User: What chemical problem does this site on thioredoxin domain-containing protein 17 pose for a 65-residue minibinder?

The target sequence is MVIEHNVKGYDEFKTLVGELEQSEKPIFVLFSGGKDENGESWCPYCVTAEPVVHDALSKAPENAHFIHVDVGERSYWKDVNNPFRKDPKTHLVWVPTLLRWNTQKRVDSDRCSKKDLVEMVFEDDE

The starting binder is NLNLEPIFVYYDEDGDIAYVVFRNKDNPDEVYLAILDLIDGEWKLSVFQLVFEEELEDVPGYSDQ

A model of the two together, with the target as the first chain:
């Protein structure tokens, strides 16, 4: 079972992930586009990916952390200077992005809807 | 064992982030994105990942070429 977290925006994400890094448990992060004023997601690939990623959580190590990050509105996301893109530890180019924090394990875009690829992010390397 | 050639480089406005696209010379369908940060005068690799060619339009600077 993973410990699930939901945050919105870069500042909340950085505060939370900084706290969780203290625990030595693996941290997995899904960066996803937010909903507009009508409650509709602006990110179709995120809508498709979220159930695939959530179903794959059963493959994660016991008591790992899983953080769902709402990156905000489409206009904020499209700004190439936003902090999710500039941060050396994230350098996002696409949403959705699923990654294992502080590692090179990540998948993004429509690959986040490919069950086998998503499961590889959650599984330990042998 | 990857035989890579750089095909695109973009530096951000501050000049401290580099986006580099590589093609595998032995398998031209394989394209990689590298993102490097300039830290203490040295370029450090922060991201290295396989990408699809259709995704390159989302790489900063790529569509401006």
């Amino acid at each position: 079972m993973v410990i699930e977290h939901n945050v919105k925006g870069y500042d909340e994400f950085k505060t939370l992930v900084g706290e969780l890094e203290q625990s030595e448990k693996p941290i997995f992060v899904l960066f996803s586009g937010g909903k507009d004023e009508n409650g509709e997601s602006w990110c179709p690939y995120c809508v498709t990916a979220e159930p695939v990623v959530h179903d794959a959580l059963s493959k994660a190590p016991e008591n790992a952390h899983f953080i769902h990050v709402d990156v905000g509105e489409r206009s904020y996301w499209k700004d190439v200077n936003n902090p999710f893109r500039k941060d050396p530890k994230t350098h996002l180019v696409w949403v959705p992005t699923l990654l294992r924090w502080n590692t090179q394990k990540r998948v993004d875009s429509d690959r986040c809807s490919k069950k086998d690829l998503v499961e590889m992010v959650f599984e330990d390397d042998e | 064992n990857l035989n890579l050639e750089p095909i695109f480089v973009y530096y951000d406005e501050d000049g401290d982030i580099a986006y580099v696209v590589f093609r595998n010379k032995d398998n031209p369908d394989e394209v990689y994105l590298a993102i490097l940060d300039l830290i203490d005068g040295e370029w450090k690799l922060s991201v290295f990942q396989l990408v699809f060619e259709e995704e390159l339009e989302d790489v900063p600077g790529y569509s401006d070429q």

Model: The site mixes exposed aromatic rings with charges of both signs, so a binder has to cover the rings while accommodating the charges. The target's His91 and Trp94 lie in loops, with Lys86 on one side and Asp108, Asp110 and Arg111 on the other. All structures here are predicted, and every statement about binding comes from computed assessments of their interfaces, not from measurement. Each variant is compared with the reference, the best design so far.

User: What does I17V/V59T do to the starting binder?

Model: Predicted binding is weaker. The binder's Ile17, in the second strand, packs against the target's Lys86 and His91, while its loop residue Val59 grazes the target's Val93. The variant has no reliable pose. A shorter side chain at 17 or a more polar one at 59 could be responsible.

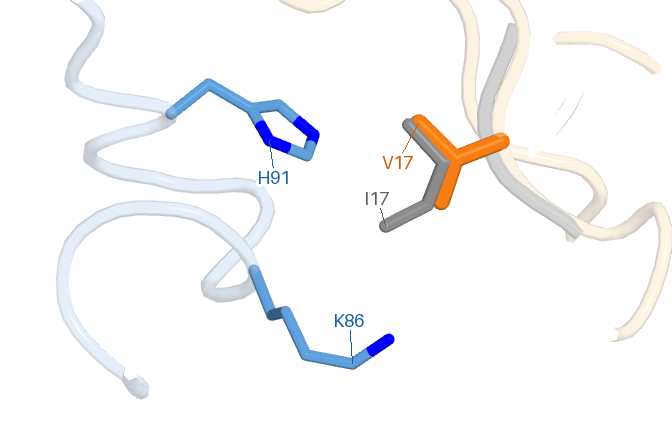
I17V near target Lys86 and His91, overlaid on the reference pose, with the old side chain gray, the new one orange and target residues blue. Dashes in these pictures mark polar contacts in a single prediction; the text counts only contacts that most of the models share.

User: And I35V?

Model: It is predicted to be damaging. Ile35, in the binder's third strand, rests against the target's His91. Valine is a carbon shorter and may cover the ring less well, though the variant's placement is too uncertain to tell.

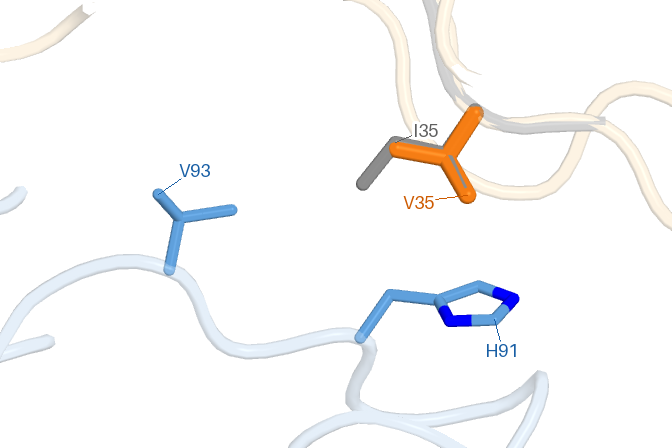
I35V overlaid on the reference pose, with target His91 and Val93.

User: What about V47E?

Model: Predicted affinity is lower. Val47, in the binder's fourth strand, also packs on the target's His91. No dependable pose emerges with glutamate, plausibly because a charge is costly to bury where a nonpolar group sat.

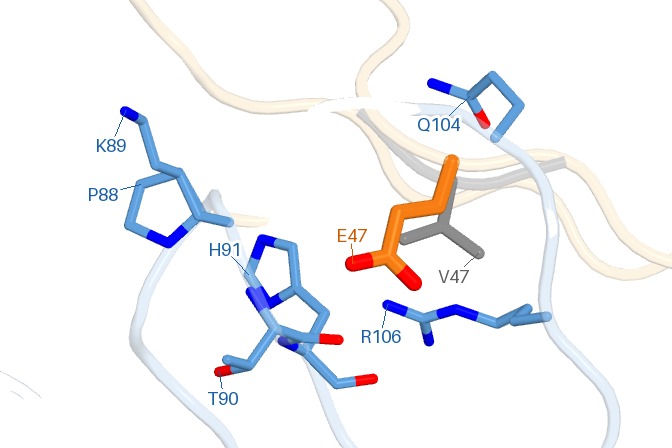
V47E overlaid on the reference pose, with nearby target residues including His91 and Arg106.

User: How does L50H fare?

Model: It is predicted to be advantageous, and becomes the reference. In the fourth strand, both leucine and histidine only brush the target's Arg111, so the contacts do not explain the gain.

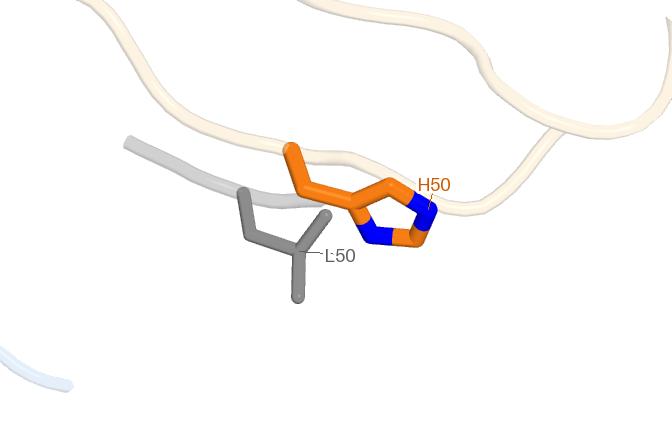
L50H, with no target residue close enough to be drawn.

User: What happens with F52D?

Model: Predicted binding is much weaker. The binder's loop residue Phe52 lies against the target's Arg111, and with aspartate the complex cannot be placed with confidence. In this background, an acid apparently cannot make up for the lost ring.

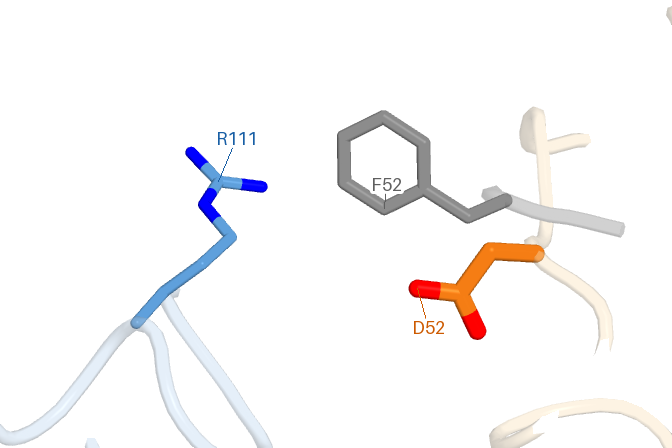
F52D with target Arg111.

User: And E55Q?

Model: Predicted affinity is much higher, and this is the new reference. Glu55, in the binder's helix, packs on the target's Trp94 and forms a salt bridge with Arg111, but sits close to the like charges of Asp108 and Asp110. Gln55 keeps the packing and hydrogen bonds to Asp108 and Arg111. The neutral amide can both donate and accept hydrogen bonds, and relief from repulsion probably outweighs the lost salt bridge.

Elsewhere, the backbones of binder Ser46 and His50 gain hydrogen bonds to target Gln104 and Arg111 respectively. Binder Val47 now packs on target Arg106, while binder Pro60 leaves target Val80.

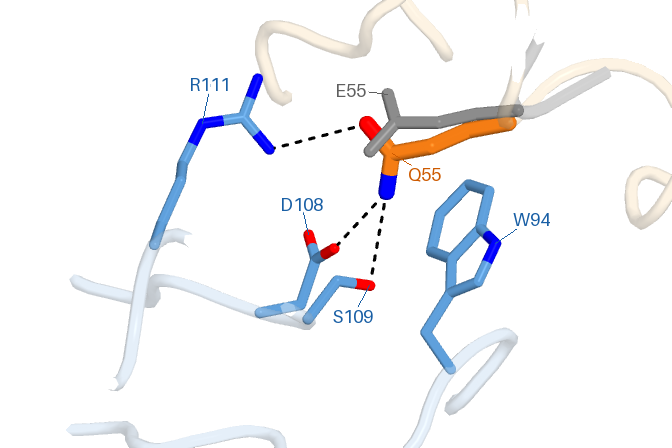
E55Q with target Trp94, Asp108, Ser109 and Arg111.

User: What does V31L/F52D do?

Model: The pair is predicted to be advantageous, and both mutations are carried forward. Position 31, in the third strand, makes no persistent target contact with either residue. Asp52 trades phenylalanine's packing for a salt bridge with the target's Arg111, although it lies near the target's Asp110 and the His50 backbone hydrogen bond is lost.

F52D alone was predicted to be very damaging while Glu55 was present. Perhaps neutralizing position 55 lets this region accept another acid, but Leu31 arrives too, so the credit cannot be assigned.

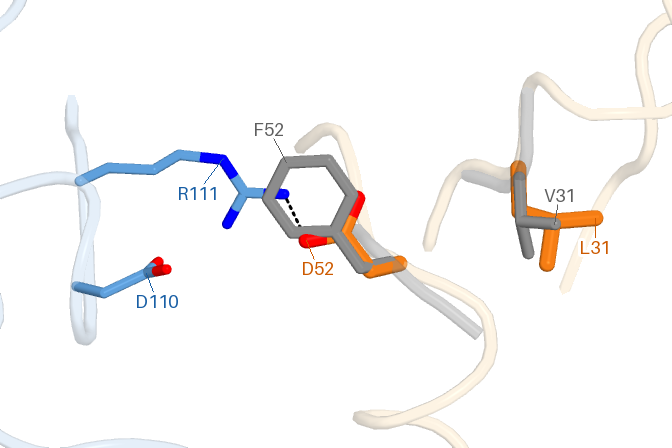
V31L/F52D with target Asp110 and Arg111.

User: What about D16K/Y32F?

Model: It is predicted to be tolerated, with no real change, so the reference stays. Neither loop position 16 nor strand position 32 holds a lasting target contact before or after, which may be why reversing a charge and removing a hydroxyl matter little.

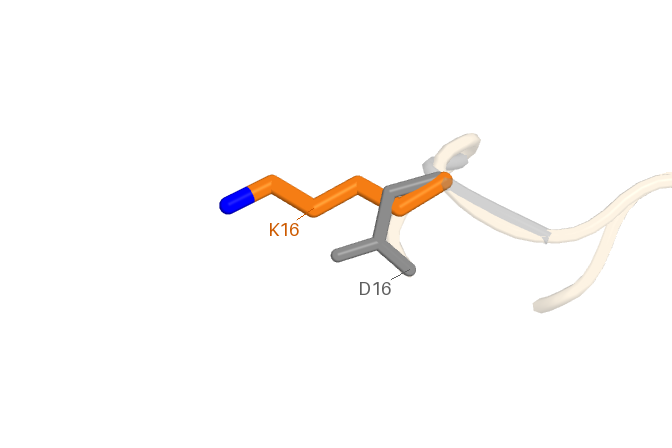
D16K, with no target residue near enough to be drawn.

User: And P28K?

Model: Predicted affinity is about the same, and the mutation is not kept. This binder loop position stays out of steady contact with the target as either proline or lysine.

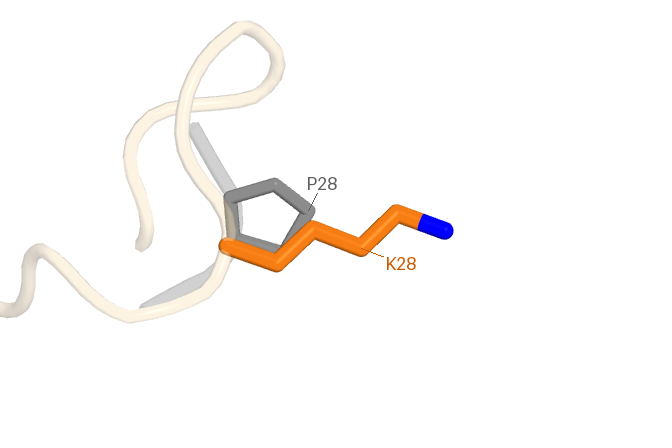
P28K, with no target residue within drawing range.

User: How does V47S turn out?

Model: It is predicted to be very damaging. Val47 now packs against both His91 and Arg106 of the target, and serine leaves no trustworthy pose. Together with the glutamate result, this suggests that the position needs nonpolar bulk.

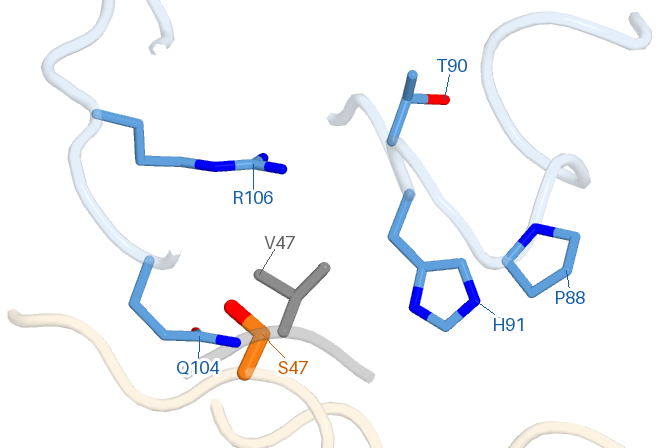
V47S with nearby target residues including His91, Gln104 and Arg106.

User: What about I17L?

Model: Predicted binding is weaker. Leu17 packs on the target's Lys86 and His91 just as isoleucine does, so the contacts offer no explanation. Isoleucine's branching next to the backbone may suit the strand or the local fit better.

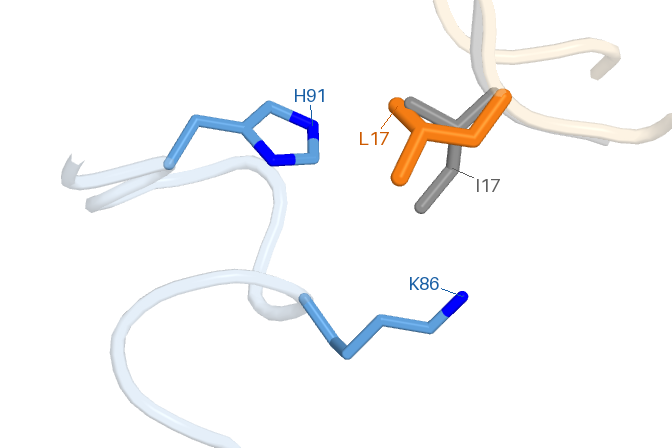
I17L with target Lys86 and His91.

User: And I35K?

Model: Predicted affinity is much lower, and the pose becomes uncertain. Lysine replaces the compact hydrocarbon against the target's His91 with a flexible, charged chain, in a region that also holds the target's Arg85 and Lys86. Poorer packing and repulsion are both plausible.

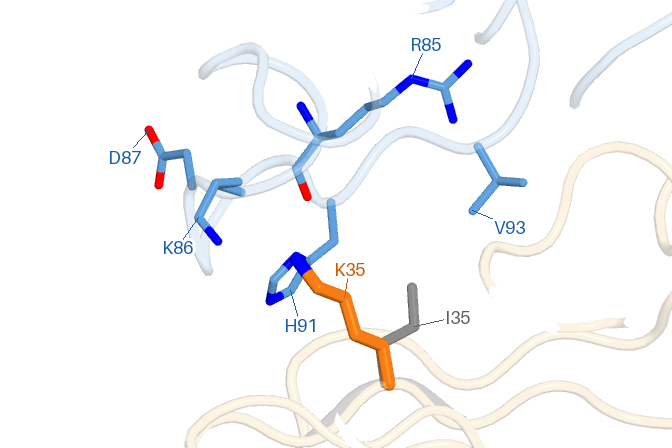
I35K overlaid on the reference pose, with target residues including Arg85, Lys86 and His91.

User: What does F48Y/D52S do?

Model: It is predicted to be tolerated, with no gain, so the reference stands. Position 48, in the fourth strand, hydrogen bonds to the target's Gln104 through its backbone, which tyrosine preserves. Ser52 only skims the target's Arg111, giving up the salt bridge but also the like-charge approach to Asp110. Those effects may cancel, and the salt bridge seems dispensable here.

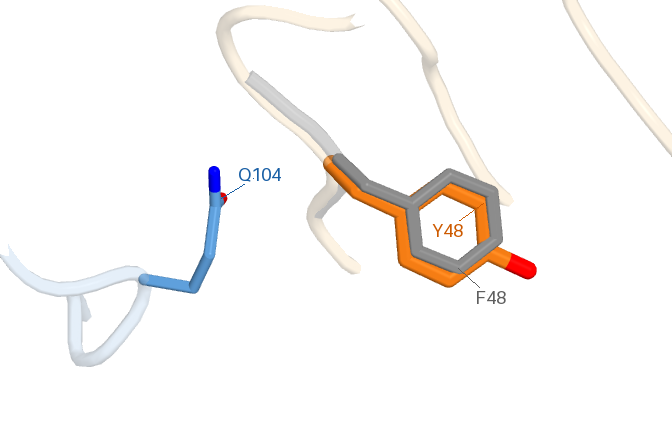
F48Y with target Gln104.

User: And Y19D/V59A?

Model: Predicted binding is far weaker, with no convincing pose. In the reference, Tyr19 of the second strand lightly touches the target's Arg85, and Val59 packs on its Trp94. Alanine may leave that ring less covered, while aspartate may unsettle the binder's sheet. Both variants that change Val59 fare worse, but neither isolates it.

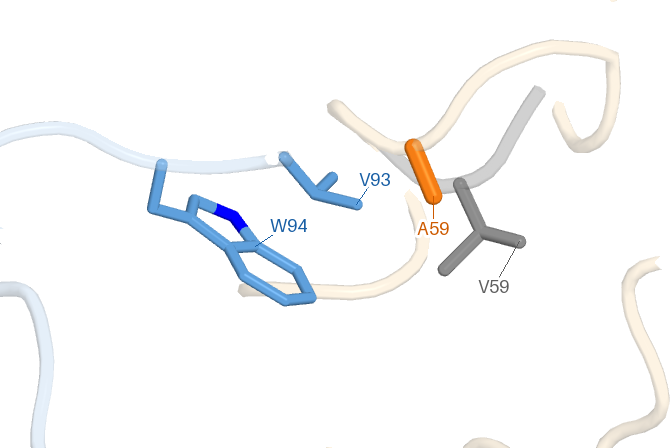
V59A overlaid on the reference pose, with target Val93 and Trp94.

User: What happens with H50L?

Model: This reversion is predicted to be very damaging. In the present reference, His50 hydrogen bonds to the target's Arg111, whereas leucine makes only glancing contact. Losing that bond probably contributes, although histidine was already favored before any such bond appeared.

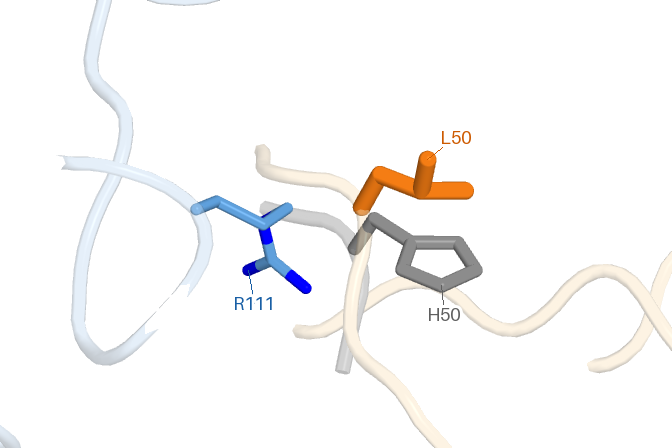
H50L with target Arg111.

User: And I35R/Q55R?

Model: Predicted affinity falls sharply, and no reliable pose remains. In the reference, Ile35 packs on the target's His91, while Gln55 packs on Trp94 and hydrogen bonds to Asp108, Ser109 and Arg111. Arginine at 35 may share lysine's difficulty, and at 55 it would put a bulky positive group beside the target's Arg111. Their separate effects are unknown.

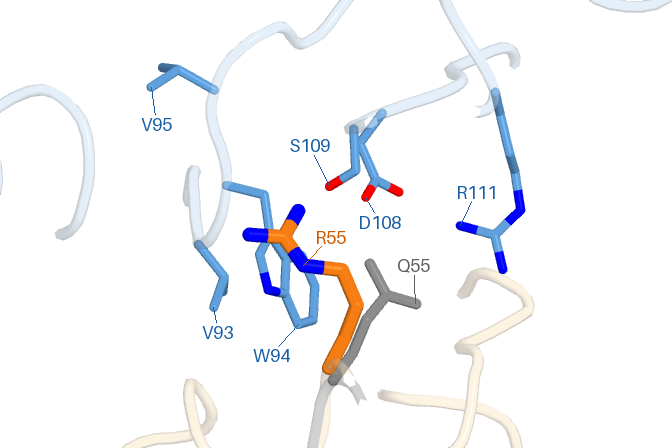
Q55R overlaid on the reference pose, with target residues including Trp94, Asp108, Ser109 and Arg111.

User: Which design is best overall?

Model: It is the one carrying V31L/L50H/F52D/E55Q. Its predicted binding is much stronger than the starting binder's, and its interface is modelled with confidence.

Its sequence is NLNLEPIFVYYDEDGDIAYVVFRNKDNPDELYLAILDLIDGEWKLSVFQHVDEEQLEDVPGYSDQ

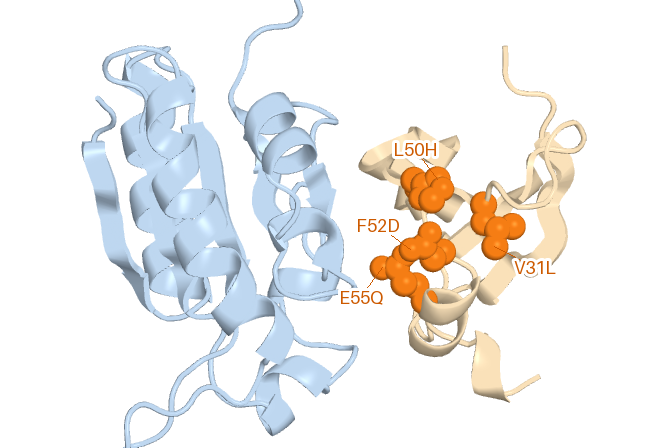
The final complex, with the target pale blue, the binder pale orange and side chains that differ from the start as orange spheres.

User: So what does this target want from a binder?

Model: The predictions favor nonpolar cover for both aromatic rings. Binder Ile17, Ile35 and Val47 pack around the target's His91, and every replacement tried there fares worse, even conservative ones. Binder Leu33, Val51, Gln55, Asp58 and Val59 cover the target's Trp94, though most of these are not tested individually.

At the target's mixed charges, the predictions favor polar side chains that need no charge to form hydrogen bonds: glutamine at binder position 55, facing Asp108, Ser109 and Arg111, and histidine at 50, beside Arg111. Position 52 accepts aspartate or serine in the later backgrounds. The model also retains binder Asp12 pairing with target Lys86, Asp37 bonding to His91, Gln49 bonding to Asp108, and the backbone at 46 and 48 bonding to Gln104.

The predictions argue against shrinking or charging the hydrophobic side chains around the target's His91, and against placing glutamate at binder position 55 near the target's aspartates, especially with another acid at 52.